# A minibinder for a putative restriction endonuclease domain

The target was a protein from Microseira wollei that contains a putative restriction endonuclease domain, and the sequence used may cover just one domain. The site lay mostly on β-strands and was rich in aromatic and aliphatic side chains.

Target sequence: MLVGTNFGIGAIVEDNLVIKAPDWFYVRSVLPTNPPNQTRRSYTPNLQGEVTAIVMEFLSETEGGEYSIKSKYPPGKWYYYERILQVPNYAIFALDAGWLELYQLDDGGRYQLQ

Starting binder, 84 residues: MKFFSKFKSKEEFLKKYSENGGKPLLSEEEFRELLKESSPEERKDLQAIYVGFFIGNKVPGLNDYEVLSSLYDSVKKKFDKKNQ

Predicted structure:
């Protein structure tokens, strides 16, 4: 397995590398590094292992973009997780407000609030 | 960090979670008190664990013990590295 905190999940979008760093992510199964025991600096799903099973974002008052559906390059975080990476589970936690949202992909590949 | 005073091993952490009927092991008040004494990096780790209590059995293909085990290991690894 792989747990990532503050390092990026990469993909090629329209011939450009996009890297976004969620606050926390989890991958069930990853391929070994080559050479073995190398520290990963980023994670690329479908090249280095399985699609990221869950991404978590922790909201702050000074940061946005967790809900950005911007599809034009560079894509917003929501669009990236939903449409590009197809992360099945997207959790958004608002510490100051004390609420938690869990979004899960439906059969059409769109997030639905649980 | 005081989290590891409350949960000294992964096995103890998961046992307490099971004995608590799969419900959160920290109240919101307890969680916020832990945050006050934590560095910015530790706060993100604690938030991940806290979120894990609520969504652990809702991730398809994973069970709550697997998610919480991974969270504990991740935070413990960082804690041990910091105190080397």
């Amino acid at each position: 397995m792989l747990v990532g905190t503050n390092f990026g999940i990469g993909a090629i979008v329209e011939d450009n590398l996009v890297i976004k760093a969620p606050d926390w992510f989890y991958v069930r199964s990853v391929l070994p590094t080559n050479p073995p025991n190398q520290t990963r600096r980023s994670y690329t799903p479908n090249l280095q292992g399985e699609v990221t099973a869950i991404v978590m974002e922790f909201l702050s008052e000074t940061e946005g973009g967790e809900y950005s559906i911007k599809s034009k390059y560079p894509p917003g975080k929501w669009y990236y997780y939903e449409r590009i990476l197809q992360v099945p589970n997207y959790a958004i936690f608002a510490l100051d407000a004390g609420w938690l949202e869990l979004y899960q992909l439906d059969d059409g590949g769109r997030y639905q609030l649980q | 960090m005081k989290f590891f005073s409350k949960f000294k091993s992964k096995e103890e952490f998961l046992k307490k979670y099971s004995e608590n009927g799969g419900k959160p092991l920290l109240s919101e008040e307890e969680f916020r008190e832990l945050l006050k004494e934590s560095s910015p990096e530790e706060r993100k780790d604690l938030q991940a664990i806290y979120v894990g209590f609520f969504i652990g059995n809702k991730v398809p293909g994973l069970n709550d013990y697997e998610v919480l085990s991974s969270l504990y290991d991740s935070v413990k690894k960082k804690f041990d590295k910091k105190n080397q």

Every structure and binding effect described here was a computational prediction, not a measurement.

The binder's helix 4 lay across the target's Trp24, Met56, Phe58, Phe93 and Leu100. Helix 3 met the target's Phe93 and Leu95, while helix 5 and the loop before it reached the target's Trp24 and Tyr26. All substitutions were in the binder, and each mutant was compared with the parent sequence, meaning the best design up to that point.

## The flanking helices and the connecting loop

The first mutant combined glutamate 41 to arginine with glutamate 66 to glutamine. Glu41 had grazed the target's Asn6, and Glu66 had hydrogen-bonded to the target's Tyr26. Swapping in this pair left a weaker predicted binder. Arg41 found no lasting partner, and Gln66 lay against the target's Met1 instead of Tyr26. The binder also shifted, and its Phe31 and Arg32 lost their helix 3 contacts. Either substitution could have been responsible.

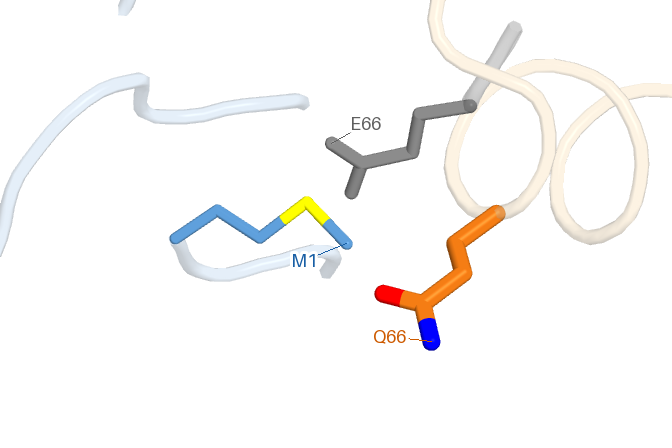
Glutamate 66 to glutamine near the target's Met1, with the old binder overlaid on the new pose, the old side chain gray, the new one orange and target residues blue. Throughout, dashed lines are the polar contacts of just the one model drawn; a bond that most other predictions lack is treated as absent in the text.

Next came phenylalanine 31 to valine with alanine 48 to methionine. Phe31 had rested on the target's Phe93 and Leu95, and Ala48 on the target's Trp24 and Phe58. This mutant was predicted to bind far less tightly than the parent sequence. No reliable pose emerged. Valine may have been too short or methionine too bulky, but the pairing could not separate these explanations.

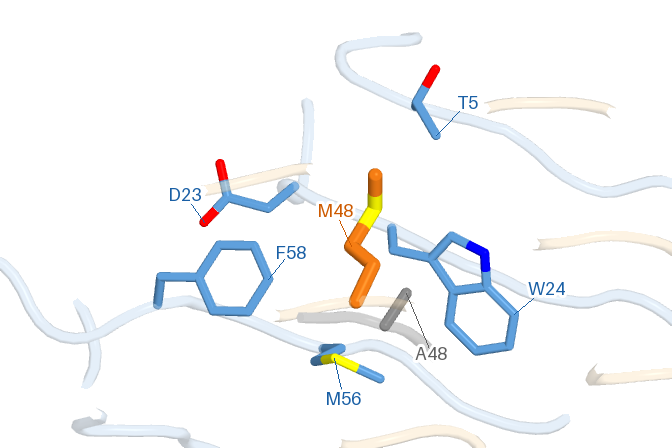
Alanine 48 to methionine among the target's Thr5, Asp23, Trp24, Met56 and Phe58.

Leucine 62 to tyrosine changed a loop residue that had nestled against the target's Tyr26 and Arg28. According to the prediction, this mutant bound far worse. It could not be placed on the target with confidence, which suggested that leucine's compact, nonpolar shape suited this spot better than a long ring with a hydroxyl.

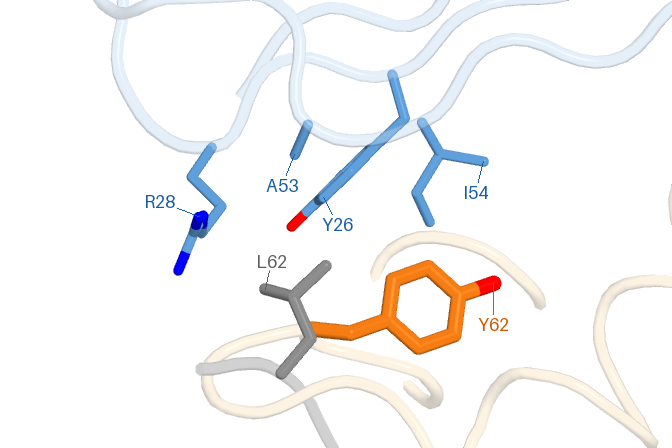
Leucine 62 to tyrosine beside the target's Tyr26, Arg28, Ala53 and Ile54.

## In and around helix 4

Lysine 58 to valine replaced a residue just beyond helix 4, which had leaned on the target's Leu102 and made a backbone hydrogen bond to the target's Gln104. The mutant lost predicted affinity. Val58 only brushed Leu102, the hydrogen bond disappeared, and the binder's Ile55 moved from Leu102 to the target's Met56. A short, β-branched side chain may have altered how the loop sat.

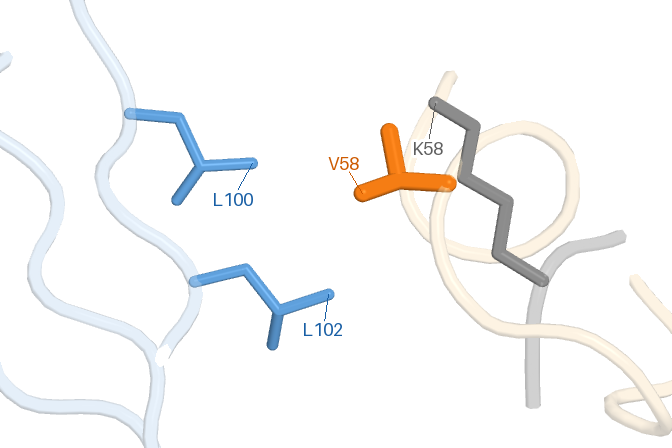
Lysine 58 to valine near the target's Leu100 and Leu102, with the old binder overlaid on the new pose.

Glutamate 41 to tyrosine altered only the residue that had grazed the target's Asn6. Relative to the parent sequence, it weakened the modelled association. Tyr41 made no stable contact, and the binder shifted, again losing the contacts of Phe31 and Arg32. The slight original contact did not explain that movement.

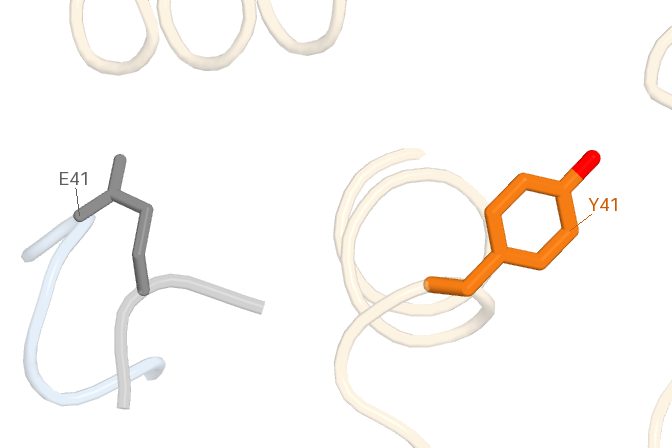
Glutamate 41 to tyrosine, with the old binder overlaid on the new pose and no target residue near enough to draw.

Glutamine 47 to histidine was paired with glutamate 66 to arginine. Gln47 had lain against the target's Phe58 and Phe93, and Glu66 had hydrogen-bonded to the target's Tyr26. The mutant showed reduced binding in the prediction. His47 kept Phe93 but traded Phe58 for the target's Gly98, while Arg66 met the target's Met1. The pose shifted and helix 3 lost contacts. Both mutants at position 66 had given up the Tyr26 hydrogen bond, a possible cost that neither isolated.

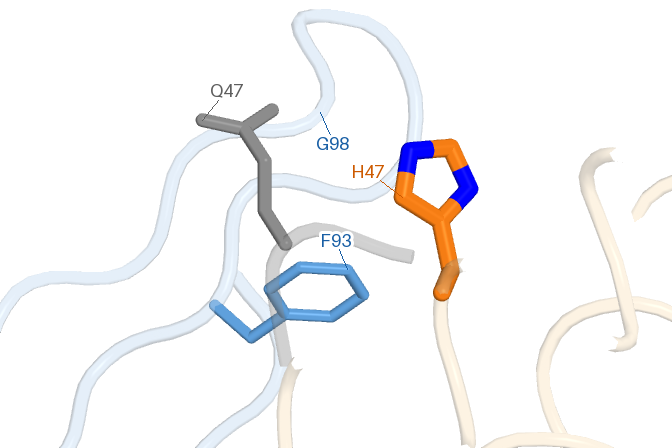
Glutamine 47 to histidine beside the target's Phe93 and Gly98, with the old binder overlaid on the new pose.

## Against the target's Trp24 and Tyr26

Leucine 71 to alanine shortened a helix 5 side chain that had covered the target's Trp24. Making this substitution left a far weaker predicted binder, with no dependable pose. Alanine's methyl group probably could not reach the indole ring, leaving a large nonpolar surface poorly covered.

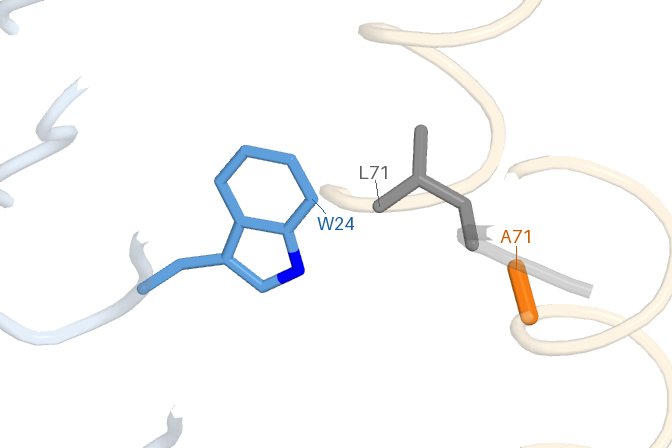
Leucine 71 to alanine next to the target's Trp24.

Leucine 62 to aspartate put a negative charge where leucine had touched the target's Tyr26 and Arg28. This mutant was expected to bind much less tightly than the parent sequence. The model found no convincing placement, despite the nearby positive arginine. Together with the tyrosine mutant, this suggested that the position needed a medium-sized hydrophobic side chain.

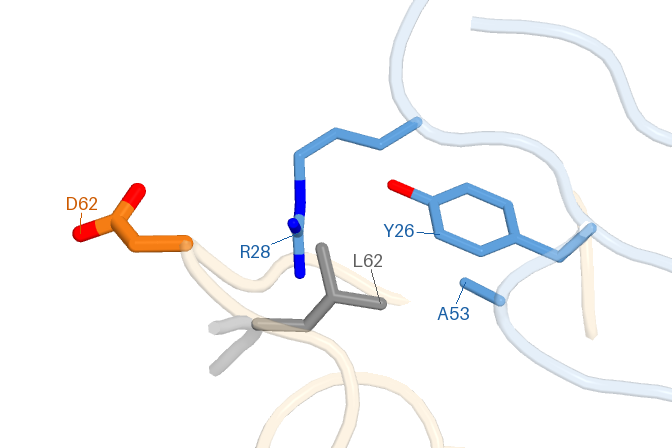
Leucine 62 to aspartate near the target's Tyr26, Arg28 and Ala53.

## Helix 4 and the hydrophobic strands

Valine 51 to isoleucine came with phenylalanine 54 to aspartate. Val51 had sat among the target's Met56, Phe93 and Leu100, and Phe54 had also touched Leu100. The prediction had this mutant binding far worse. Ile51 lost Leu100, Asp54 hardly reached it, and the pose shifted at the expense of helix 3. A short, charged side chain probably made a poor neighbour for leucine, although the extra bulk at 51 may have contributed.

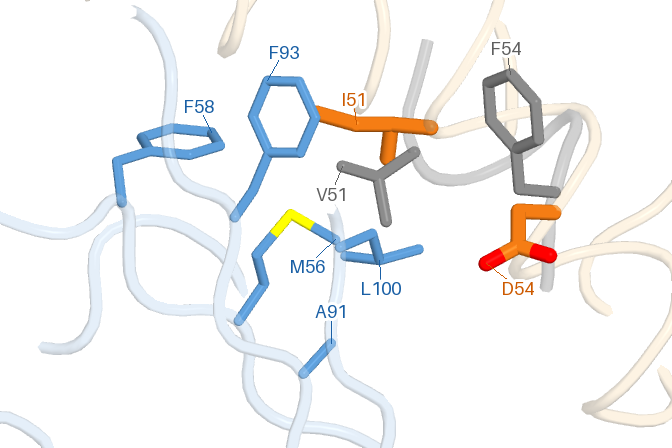
Valine 51 to isoleucine and phenylalanine 54 to aspartate, with the target's Met56, Phe58, Ala91, Phe93 and Leu100.

Another mutant joined glutamate 41 to leucine with lysine 58 to serine. Glu41 had skimmed the target's Asn6, and Lys58 had engaged the target's Leu102 and Gln104. It lost a great deal of predicted affinity. Leu41 had no regular partner, and Ser58 kept the backbone hydrogen bond but not Leu102. The binder's Phe31 lost its contacts, and Lys44 left the target's Phe58. Positions 41 and 58 had each proved sensitive alone, so both substitutions may have mattered.

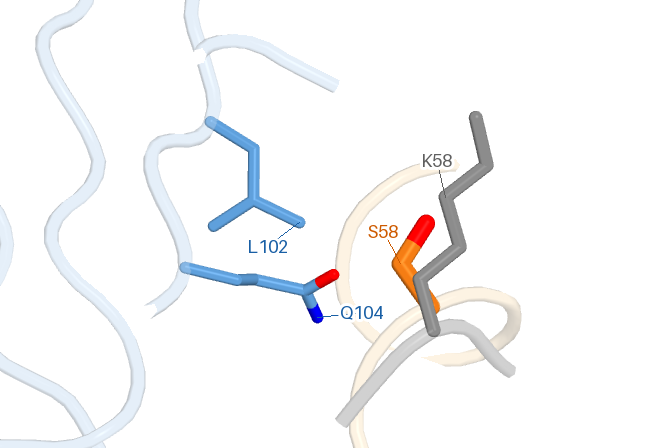
Lysine 58 to serine near the target's Leu102 and Gln104.

Valine 51 to isoleucine returned, now with proline 60 to glycine. Val51 had contacted the target's Met56, Phe93 and Leu100, while Pro60 had lightly touched the target's Asn89 and Gln104. Against the parent sequence, the pair weakened the computed association. Ile51 kept valine's partners, and Gly60 made a backbone hydrogen bond to the target's Arg28, but the binder shifted and helix 3 again lost contacts. A more flexible loop or crowding at 51 might have been the cause.

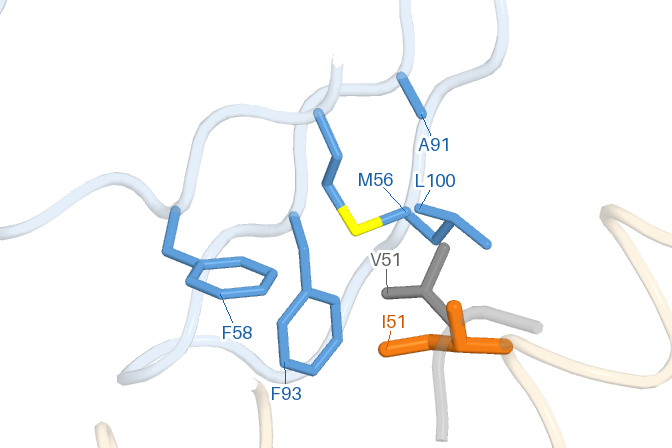
Valine 51 to isoleucine among the target's Met56, Phe58, Ala91, Phe93 and Leu100.

Aspartate 45 to asparagine removed the charge from a residue in faint contact with the target's Thr5. The mutant showed poorer predicted binding. Asn45 held no consistent contact, and the pose shifted, releasing the binder's Phe31 and Arg32. The local contacts offered no clear reason.

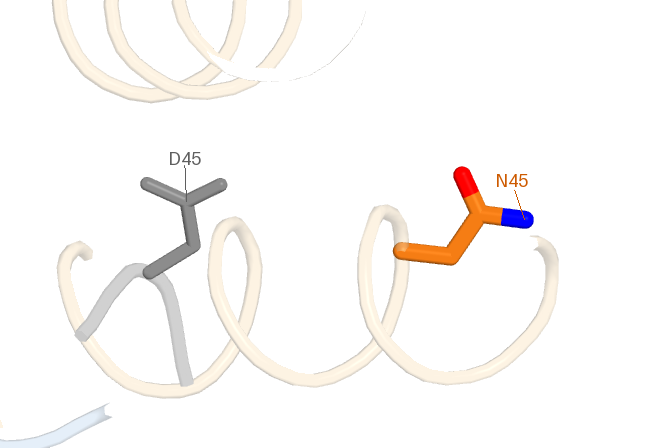
Aspartate 45 to asparagine, with the old binder overlaid on the new pose and no target residue within drawing range.

Phenylalanine 54 to glutamine was combined with aspartate 64 to methionine. Phe54 had rested on the target's Leu100, whereas Asp64 had no regular contact. Swapping in both gave a stronger predicted binder, which became the parent sequence. Gln54 still lay against Leu100, and Met64 stayed clear of the target. The binder's Val67 gained the target's Trp24, although Ser70, Ser74 and Lys78 lost contacts. Glutamine, longer than aspartate and uncharged, seemed an adequate partner for Leu100, but neither substitution could be credited alone.

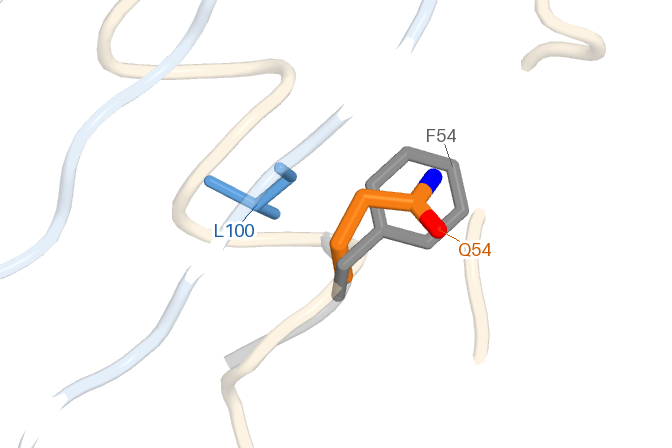
Phenylalanine 54 to glutamine beside the target's Leu100.

Glycine 52 to leucine added a side chain where the binder had scarcely reached the target's Met56. This single substitution was predicted to bind the target more tightly, and it was carried into the parent sequence. Leu52 pressed against the target's Trp24 and Met56. The binder's Ser70 and Ser74 regained their contacts, though Lys58 let go of the target's Leu102. Leucine probably filled a hydrophobic gap, and it may also have steadied the helix, which glycine tends to destabilize.

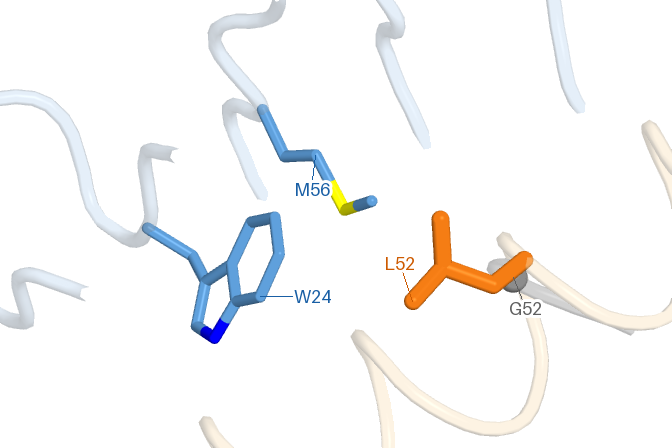
Glycine 52 to leucine beside the target's Trp24 and Met56.

Phenylalanine 31 to arginine came with valine 51 to leucine. Phe31 had covered the target's Phe93 and Leu95, and Val51 the target's Met56, Phe93 and Leu100. According to the prediction, the mutant bound far worse than the new parent sequence. Arg31 kept Phe93 and hydrogen-bonded to the backbone of Leu95, while Leu51 added the target's Phe58. However, the binder's Arg32 and Leu35 both lost Leu95. The new contacts perhaps could not offset a charge on that hydrophobic patch or crowding at 51.

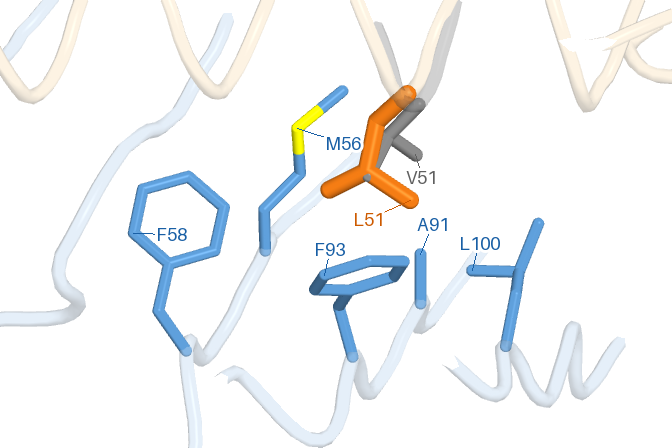
Valine 51 to leucine among the target's Met56, Phe58, Ala91, Phe93 and Leu100.

## Helix 5 and the rim

Valine 67 to glutamate changed a residue that had lain against the target's Tyr26. The mutant lost much of its predicted affinity. Glu67 kept that contact and formed a salt bridge with the target's Arg28, but the binder's Ser70, Ser74 and Lys78 lost contacts. Stripping water from a carboxylate beside an aromatic ring may have cost more than the salt bridge returned.

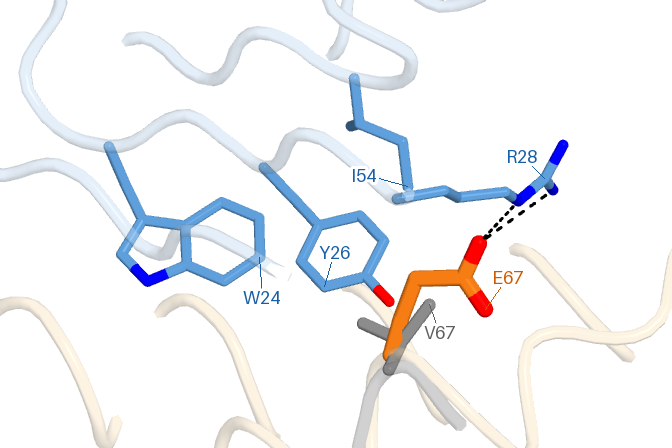
Valine 67 to glutamate among the target's Trp24, Tyr26, Arg28 and Ile54.

Glutamate 41 to threonine was paired with proline 60 to aspartate. In this parent sequence, Glu41 hydrogen-bonded to the target's Thr5, and Pro60 brushed the target's Gln104. The pair left the modelled association about the same and was not kept. Thr41 made no lasting contact, while Asp60 lightly touched the target's Asn89 and Gln104. The Thr5 hydrogen bond therefore seemed dispensable here, unless the two substitutions offset each other.

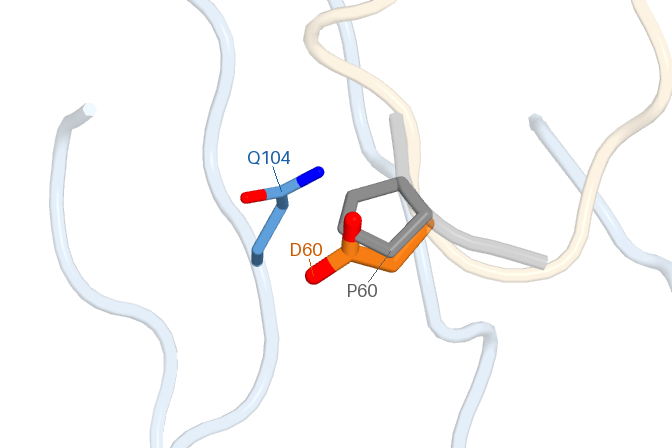
Proline 60 to aspartate near the target's Gln104.

## The whole interface

The best design carried glycine 52 to leucine, phenylalanine 54 to glutamine and aspartate 64 to methionine. It was predicted to bind far better than the starting binder, with a confidently modelled interface.

Final sequence: MKFFSKFKSKEEFLKKYSENGGKPLLSEEEFRELLKESSPEERKDLQAIYVLFQIGNKVPGLNMYEVLSSLYDSVKKKFDKKNQ

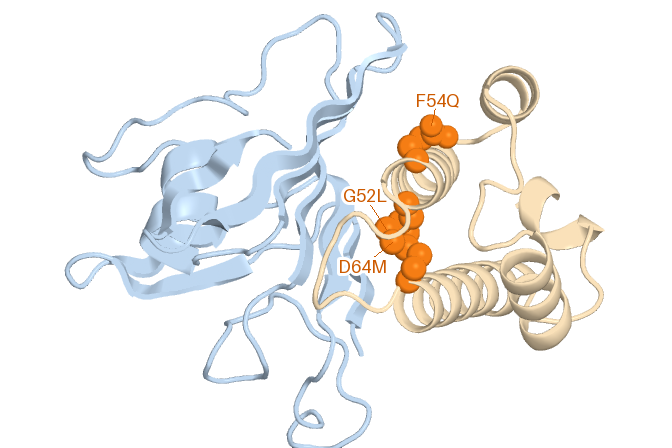
The final complex, with the target pale blue, the binder pale orange and the side chains that differ from the start as orange spheres.

The predictions favored well-fitted hydrophobic cover of the target's strands. On the binder, that meant leucine at 52 against the target's Trp24 and Met56, leucine at 71 against Trp24, and leucine at 62 and valine at 67 against the target's Tyr26. The binder's Ala48 and Val51 lay at the centre, and its Phe31 covered the target's Phe93 and Leu95. Every mutant that replaced these fared worse, though always with a second substitution. Uncharged glutamine served at 54, and lysine was preferred at 58.

The predictions disfavored acidic side chains at binder positions 62 and 67, even near the target's Arg28, as well as tyrosine at 62 and alanine at 71. At the rim they favored keeping Asp45 and avoiding tyrosine at 41. They also favored poses that kept helix 3 seated on the target's Phe93 and Leu95, contacts that many of the weaker predicted binders had lost.